# A minibinder against an Intrasporangiaceae protein tyrosine phosphatase

An arginine in a surface loop marks this site on a protein tyrosine phosphatase from Intrasporangiaceae. Beside it lie helices that mix further basic residues with small hydrophobic patches. Every structure and binding effect below was computed, so each is at best a plausible estimate and none is a measurement.

Target sequence: MTQDGSTAGAGQVLVVCTGNVCRSPYMERRLAQALDGSGVIVASAGTGALVGQPIDPDSASLLSSVGARTDNYVARQVTPQIIGEADLVLAAARSHRGEIVQMYPKALRFAFTWGDFADLVADLHPAGIGLPEAGESWVAHVASVAASRRGTVPPRPKKESDIIDPYRQDSQVFEAMAEAIENDLPAIVNILTPPLRG

Starting minibinder: MKKYSEEIKKKGKEFYEKEVKGKTIEEVLDKLDEFGGGLFEDAYEYYKSKNLSPDEMEEFLELLDNFSEKFLVYMYAFILYLKENKK

Predicted starting complex, target first:
Amino acid sequence: MTQDGSTAGAGQVLVVCTGNVCRSPYMERRLAQALDGSGVIVASAGTGALVGQPIDPDSASLLSSVGARTDNYVARQVTPQIIGEADLVLAAARSHRGEIVQMYPKALRFAFTWGDFADLVADLHPAGIGLPEAGESWVAHVASVAASRRGTVPPRPKKESDIIDPYRQDSQVFEAMAEAIENDLPAIVNILTPPLRG
Amino acid sequence: MKKYSEEIKKKGKEFYEKEVKGKTIEEVLDKLDEFGGGLFEDAYEYYKSKNLSPDEMEEFLELLDNFSEKFLVYMYAFILYLKENKK
């Protein structure tokens, strides 16, 4: 939450997986935790959501182990309205990004997978990418910069871009999910943290 | 104005002729998405699902004005493919 009169707000990130109970809740809550106090809003939805369900117990356990919040969560279905409210969409897999684009074609401009986005921004620093234009949120500015770097950074293999779906599998698969998310999280947090007195 | 520069068009035509012309859509998408990470497949699925003409697809892609020049080269080659292979 901003207190300094930043009227445009820092922006909104939407994280997306299928069920909205395993991958995207972990992505959402860890990113929200890391960006706490920045004014950036992080939300999630699913392309085939288990609507109304809480975070899967195994994902919730992993979130609790790192001090992230697991309460006040209800899985929800992605819609064009939800996509249109986001400045940046980060999908768990390239197939989810494709579904987002089908539903909201302009999202081609601001939708990425978690891993592909991390690669596009890995060597950027908030102080080095300029300031948003009047009325543009920090997140929207970052999304625009990331999109502009498509073609300058070779994409990682699909297997490394897609976060494993742990739904209904053993705890080791949930740990692999969390590791994949965590490996890319620092680059994402770094660039999404607005610069001071931005 | 958002449009392809003459340099981008030249490079796009060269890439089209060398790597794209005469190939199946599957081969084209595989080639372009080594660069685009699946984005060209996403774009093609949108093109097909909305039954767009190549000109309509070009107009849509021109509205997406924050891509790199290298990516625009590949986008231009993609549009040439759609134009040469429309039914």
């Amino acid at each position: 939450m901003t207190q300094d009169g930043s009227t445009a707000g820092a922006g909104q990130v939407l994280v997306v997986c299928t069920g909205n109970v395993c991958r995207s809740p972990y992505m959402e809550r860890r990113l929200a935790q890391a960006l706490d106090g920045s004014g950036v809003i992080v939300a999630s939805a699913g392309t085939g959501a288990l609507v109304g369900q809480p975070i899967d117990p195994d994902s919730a356990s992993l979130l609790s182990s790192v001090g992230a919040r697991t309460d006040n969560y209800v899985a929800r279905q992605v819609t064009p309205q939800i996509i249109g409210e986001a400045d940046l969409v980060l999908a768990a897999a390239r197939s989810h990004r494709g579904e987002i684009v089908q539903m909201y074609p302009k999202a081609l401009r601001f939708a990425f997978t978690w891993g592909d986005f991390a690669d596009l921004v890995a060597d950027l620093h908030p102080a080095g990418i300029g300031l948003p234009e009047a009325g543009e949120s920090w997140v929207a500015h970052v999304a625009s910069v990331a999109a502009s770097r498509r073609g300058t950074v070779p994409p990682r293999p699909k297997k490394e871009s897609d976060i494993i779906d742990p739904y209904r599998q053993d705890s080791q698969v949930f740990e692999a999910m969390a590791e994949a998310i965590e490996n890319d999280l620092p680059a994402i947090v770094n660039i999404l943290t607005p610069p001071l007195r931005g | 104005m958002k449009k392809y520069s003459e340099e981008i068009k030249k490079k796009g035509k060269e890439f089209y002729e060398k790597e794209v012309k005469g190939k199946t859509i599957e081969e084209v998408l595989d080639k372009l998405d080594e660069f685009g990470g699946g984005l060209f497949e996403d774009a093609y699925e949108y093109y097909k699902s909305k039954n767009l003409s190549p000109d309509e697809m070009e107009e849509f892609l021109e509205l997406l004005d924050n891509f790199s020049e290298k990516f625009l080269v590949y986008m231009y080659a993609f549009i040439l493919y759609l134009k040469e292979n429309k039914k």

Residues numbered up to 87 here belong to the binder, and higher numbers to the target. Each mutant was built on and compared with the template, meaning the best design up to that point.

## The N66–S68 loop and its surroundings

The first mutant combined Y46R and N66S. Y46 had rested on P105, while N66 hydrogen-bonded to S144 and, backbone to backbone, to S148. The predicted call was reduced binding. R46 lay against Q102 and P105, but S66 only grazed S148. Serine may have been too short to replace the asparagine, though Y46R could also have contributed.

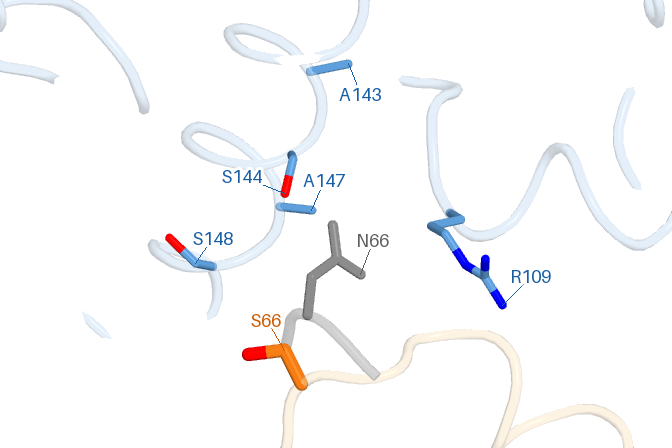
N66S near target S144 and S148, with the old side chain in gray, the new one in orange and target residues in blue. Each close-up shows one of several predicted models, with close polar atoms joined by dashes; some don't hold up in repeat predictions, and the text doesn't count them.

F60R and S68D altered a ring lying on P105 and a serine bonded to the R150 backbone. The pair was a large predicted loss for binding. No reliable pose emerged. Arginine plausibly suited the proline surface poorly, and aspartate could not donate a hydrogen bond as serine can.

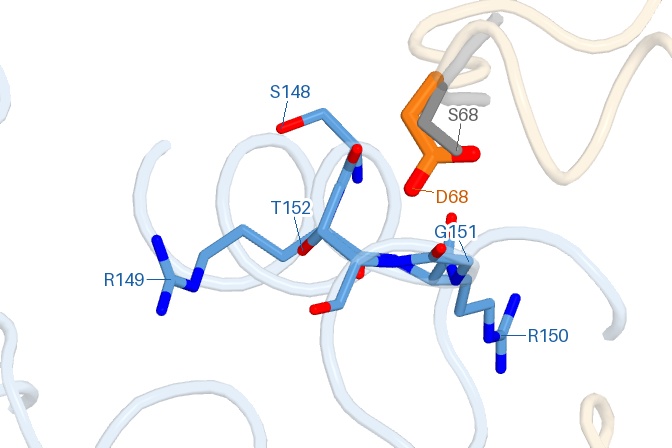
S68D laid onto the template's pose, beside target S148, R150 and G151.

Next came E34W, L39H and N66D. E34 had brushed P155, L39 had nestled against R97 and R150, and N66 had bonded to S144 and S148. The binder's predicted hold loosened sharply. The model could not place this mutant with confidence, leaving the responsible change unknown.

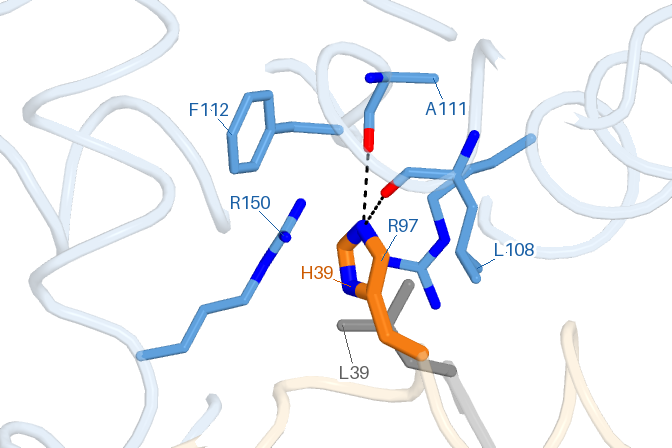
L39H among target R97, L108 and R150.

F60I, L64I and N66F changed the residues meeting P105, L108 and S144, respectively. The prediction was weaker binding. I64 touched L108 and R109, but I60 lost steady contact and F66 merely skimmed A147. Losing the ring at 60 or the hydrogen bonds at 66 probably mattered.

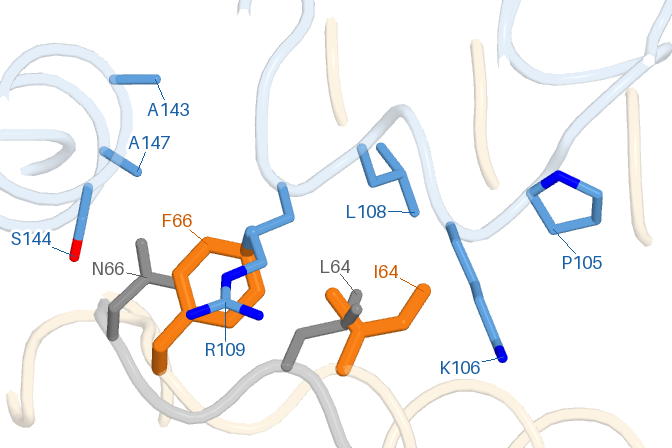
N66F and L64I near target L108, R109, S144 and A147.

G38E and S68H replaced a glycine just within reach of R97 and the serine bonded to R150. This was a heavy predicted loss. No dependable pose was found, perhaps because one or both loops lacked room for a larger residue.

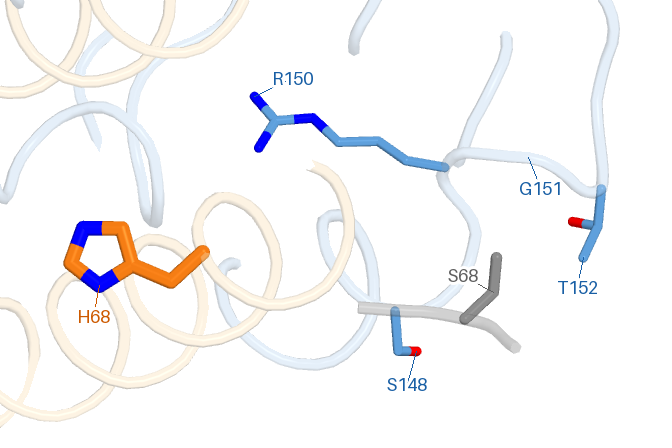
S68H laid onto the template's pose, next to target S148, R150 and G151.

E34R and F60W changed a marginal neighbor of P155 and the ring on P105. The modelled hold loosened. R34 remained marginal, while W60 spread over V101, P105 and L108. That broader coverage did not explain the result.

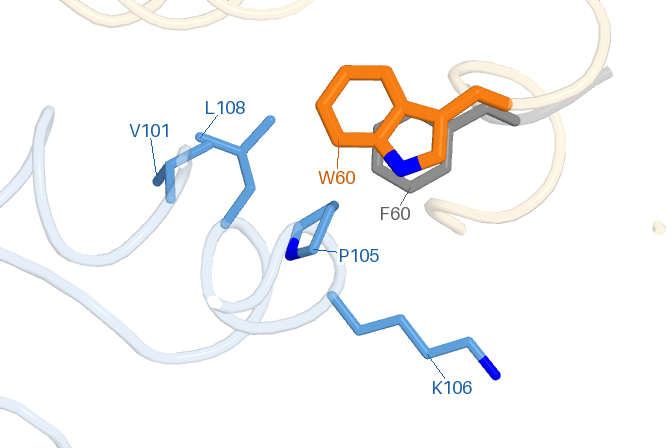
F60W against target V101, P105 and L108.

## Helices facing the Q102–R109 and R150–P155 surfaces

F35Y, E45N and F71M were made together. F35 had grazed G151 and P155, E45 had grazed Q102, and F71 had leaned on R150. The predicted call was enhanced binding, and this mutant became the template. Y35 settled against G151, V153 and P154, the N45 backbone bonded to Q102, and M71 covered R150 and G151. A closer fit to the target loop may have helped, but no change was tested alone.

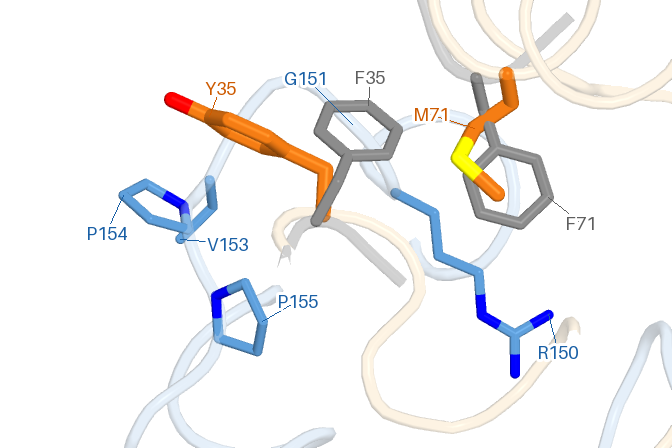
F35Y and F71M along the target loop from R150 to P155.

D42W, N66E and K70E followed. D42 had formed a salt bridge with R97 and touched G98 and V101, N66 had bonded to S144 and S148, and K70 had rested on G151. The combination was a large predicted loss. Its pose was uncertain. Tryptophan cannot form the salt bridge, which was one of several possible causes.

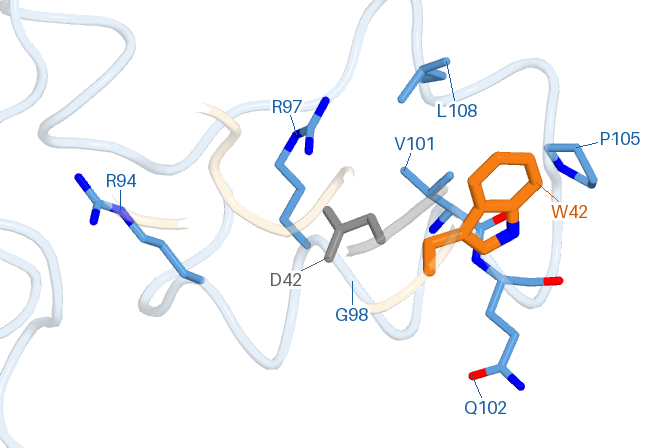
D42W near target R97, G98 and V101.

K50L and L61E changed residues in slight contact with Q102 and L108, respectively. The predicted hold was about unchanged, and the template stayed. Neither new side chain touched the target consistently, and contacts gained by E62 and L63 came with losses at Y35 and G38. Both changed positions seemed peripheral.

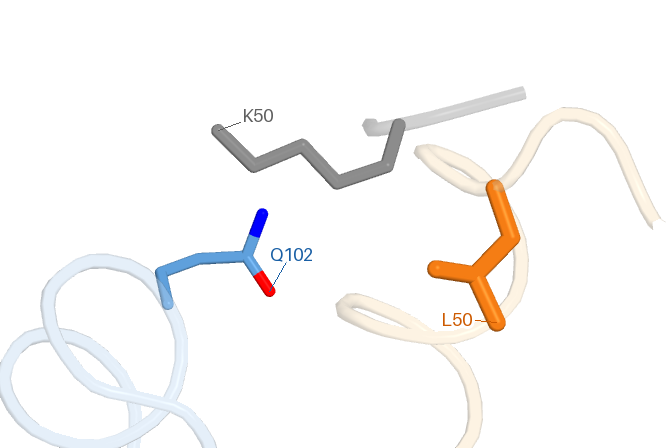
K50L beside target Q102.

L63I and M75A changed residues that had no lasting contact with the target. The prediction was stronger binding, and both were carried forward. I63 lay against K106 and made a backbone hydrogen bond to R109, while F60 reached L108. A75 stayed off the interface. Helix 4 may have seated better, though an indirect effect of M75A remained possible.

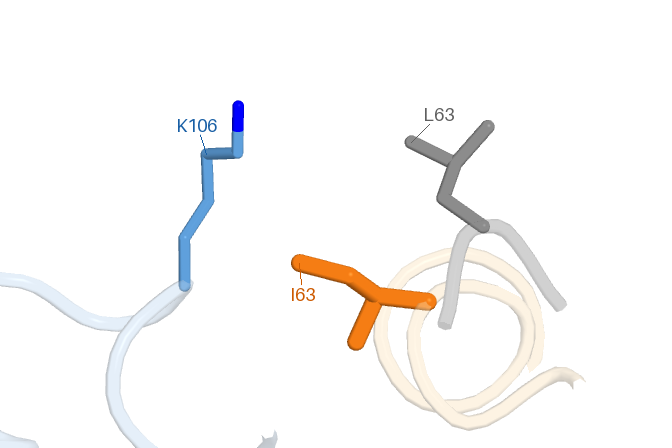
L63I next to target K106.

The next mutant carried F60Q, D65E and S68N. F60 had covered P105 and L108, D65 had paired with R109, and S68 had bonded to the R150 backbone. It was a major predicted loss. E65 and N68 preserved those polar links, but Q60 hardly reached P105. Lost hydrophobic cover was a likely factor, although the longer loop residues may also have fitted poorly.

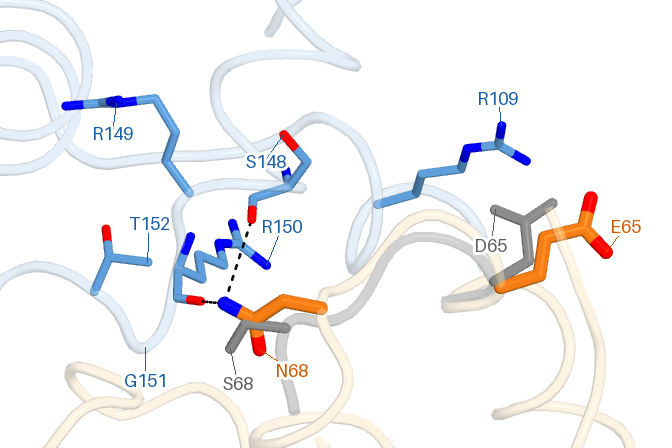
S68N and D65E near target R109, S148 and R150.

## The side facing R94 and R97

D33N and G37R changed a distant neighbor of R94 and P155, and a glycine whose backbone bonded to R94 and R97. The predicted hold loosened. N33 stayed at the margin. R37 kept the backbone bonds, formed salt bridges with D116 and D119, and reached L120 and the V153–P155 stretch. These additions did not account for the loss, though a side chain may have strained a loop suited to glycine.

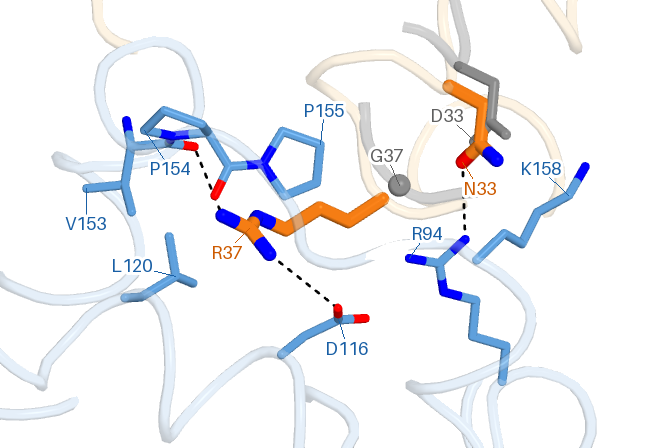
G37R and D33N near target R94, D116, P155 and K158.

L39D and S49G removed a leucine then lying against L108 and R150, and a serine bonded to Q102. The predicted call was reduced binding. D39 formed salt bridges with R97 and R150, but G49 lost Q102 and G37 lost its backbone bonds. Charge pairing may have been a poor trade for nonpolar contact, and glycine may also have destabilized helix 3.

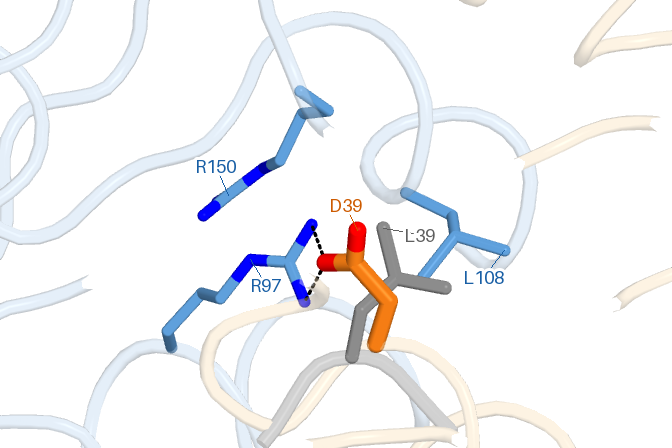
L39D among target R97, L108 and R150.

G37V, on its own, changed the glycine bonded to R94 and R97. It was a predicted loss for binding. V37 touched R94, D116 and P155, but kept only the backbone bond to R97. Together with the G37R mutant, this suggested that glycine's backbone freedom was worth more than added contact.

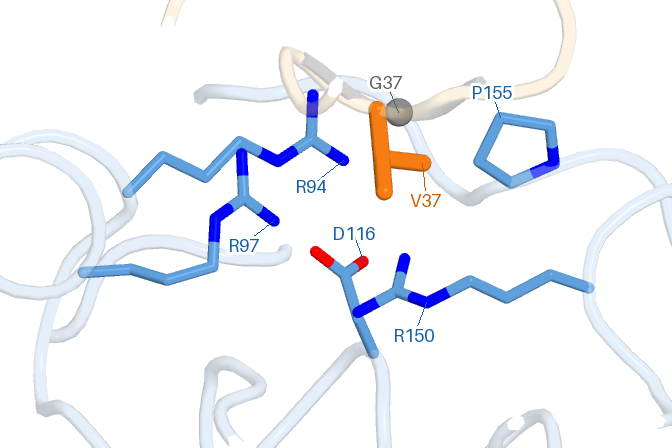
G37V near target R94, R97, D116 and P155.

## Around R109

L64I was made alone, replacing a leucine that lay against L108 and R109. The predicted hold tightened, and this became the template. I64 touched both only lightly, but N66 and F67 now rested on R109, and L39 shifted from L108 to R97. The new branching may have let these neighbors settle better. The earlier loss with L64I therefore probably came from F60I or N66F, although the template had also changed since then.

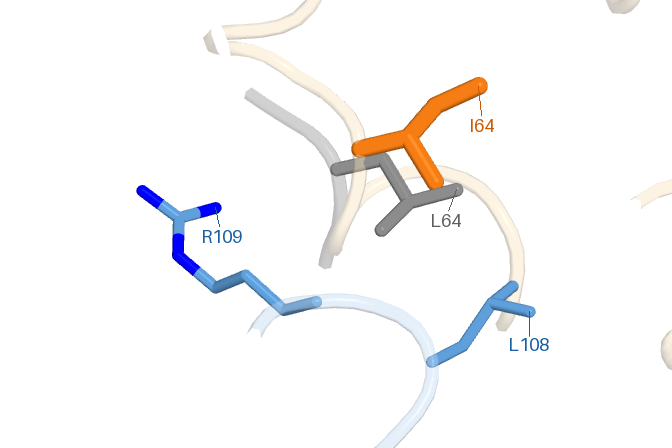
L64I beside target L108 and R109.

E34M, L61I and N66G were combined. E34 had skimmed P154 and P155, L61 had skimmed L108, and N66 had hydrogen-bonded to R109 and S144. The prediction was much weaker binding. M34 remained marginal, I61 made no steady contact, and G66 only brushed S148. F67 also left R109, and S68 lost its backbone bond to S148, suggesting that asparagine had organized the loop.

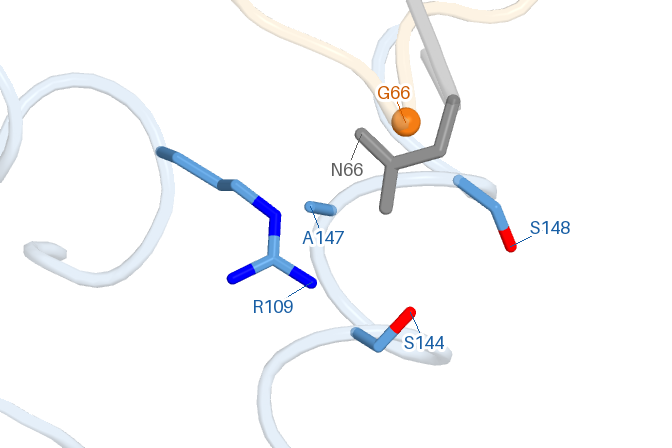
N66G near target R109, S144 and S148.

## What the target wants

The best design carried F35Y, E45N, L63I, L64I, F71M and M75A. It had a confidently modelled interface and was predicted to bind far better than the starting minibinder.

Final sequence: MKKYSEEIKKKGKEFYEKEVKGKTIEEVLDKLDEYGGGLFEDAYNYYKSKNLSPDEMEEFLEIIDNFSEKMLVYAYAFILYLKENKK

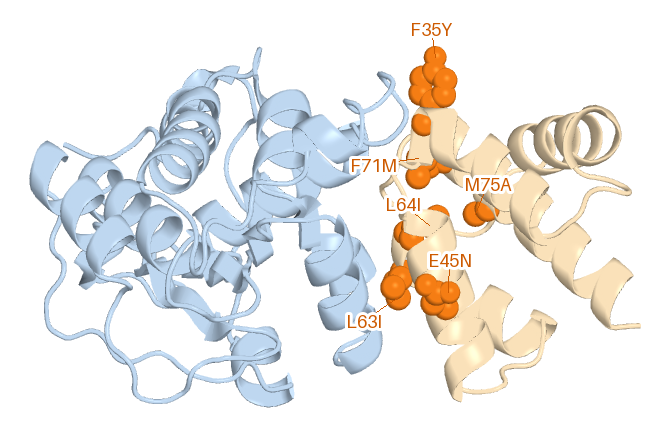
The final complex, with the target in pale blue, the binder in pale orange and side chains that differ from the start as orange spheres.

The predictions favored nonpolar and aromatic cover for the target's loop and helical patch. L39, F67 and M71 surrounded R150, Y35 lay along G151–P154, and Y46, F60 and I63 covered P105–L108. Isoleucine was preferred to leucine at 64, the only gain traced to a single change.

Among polar contacts, they favored short side chains: D42 for R97, D65 for R109, S49 for Q102, N66 for R109 and S144, and S68 for the R150 backbone. Position 37 did best as glycine, with its backbone bonded to R97.

The predictions argued against adding a side chain at 37, putting a polar or charged residue at 39, or replacing F60, N66 or S68. Apart from G37V, that evidence came from combined changes. Extra contacts alone were a poor guide, since mutants with new salt bridges or a larger ring still lost predicted affinity.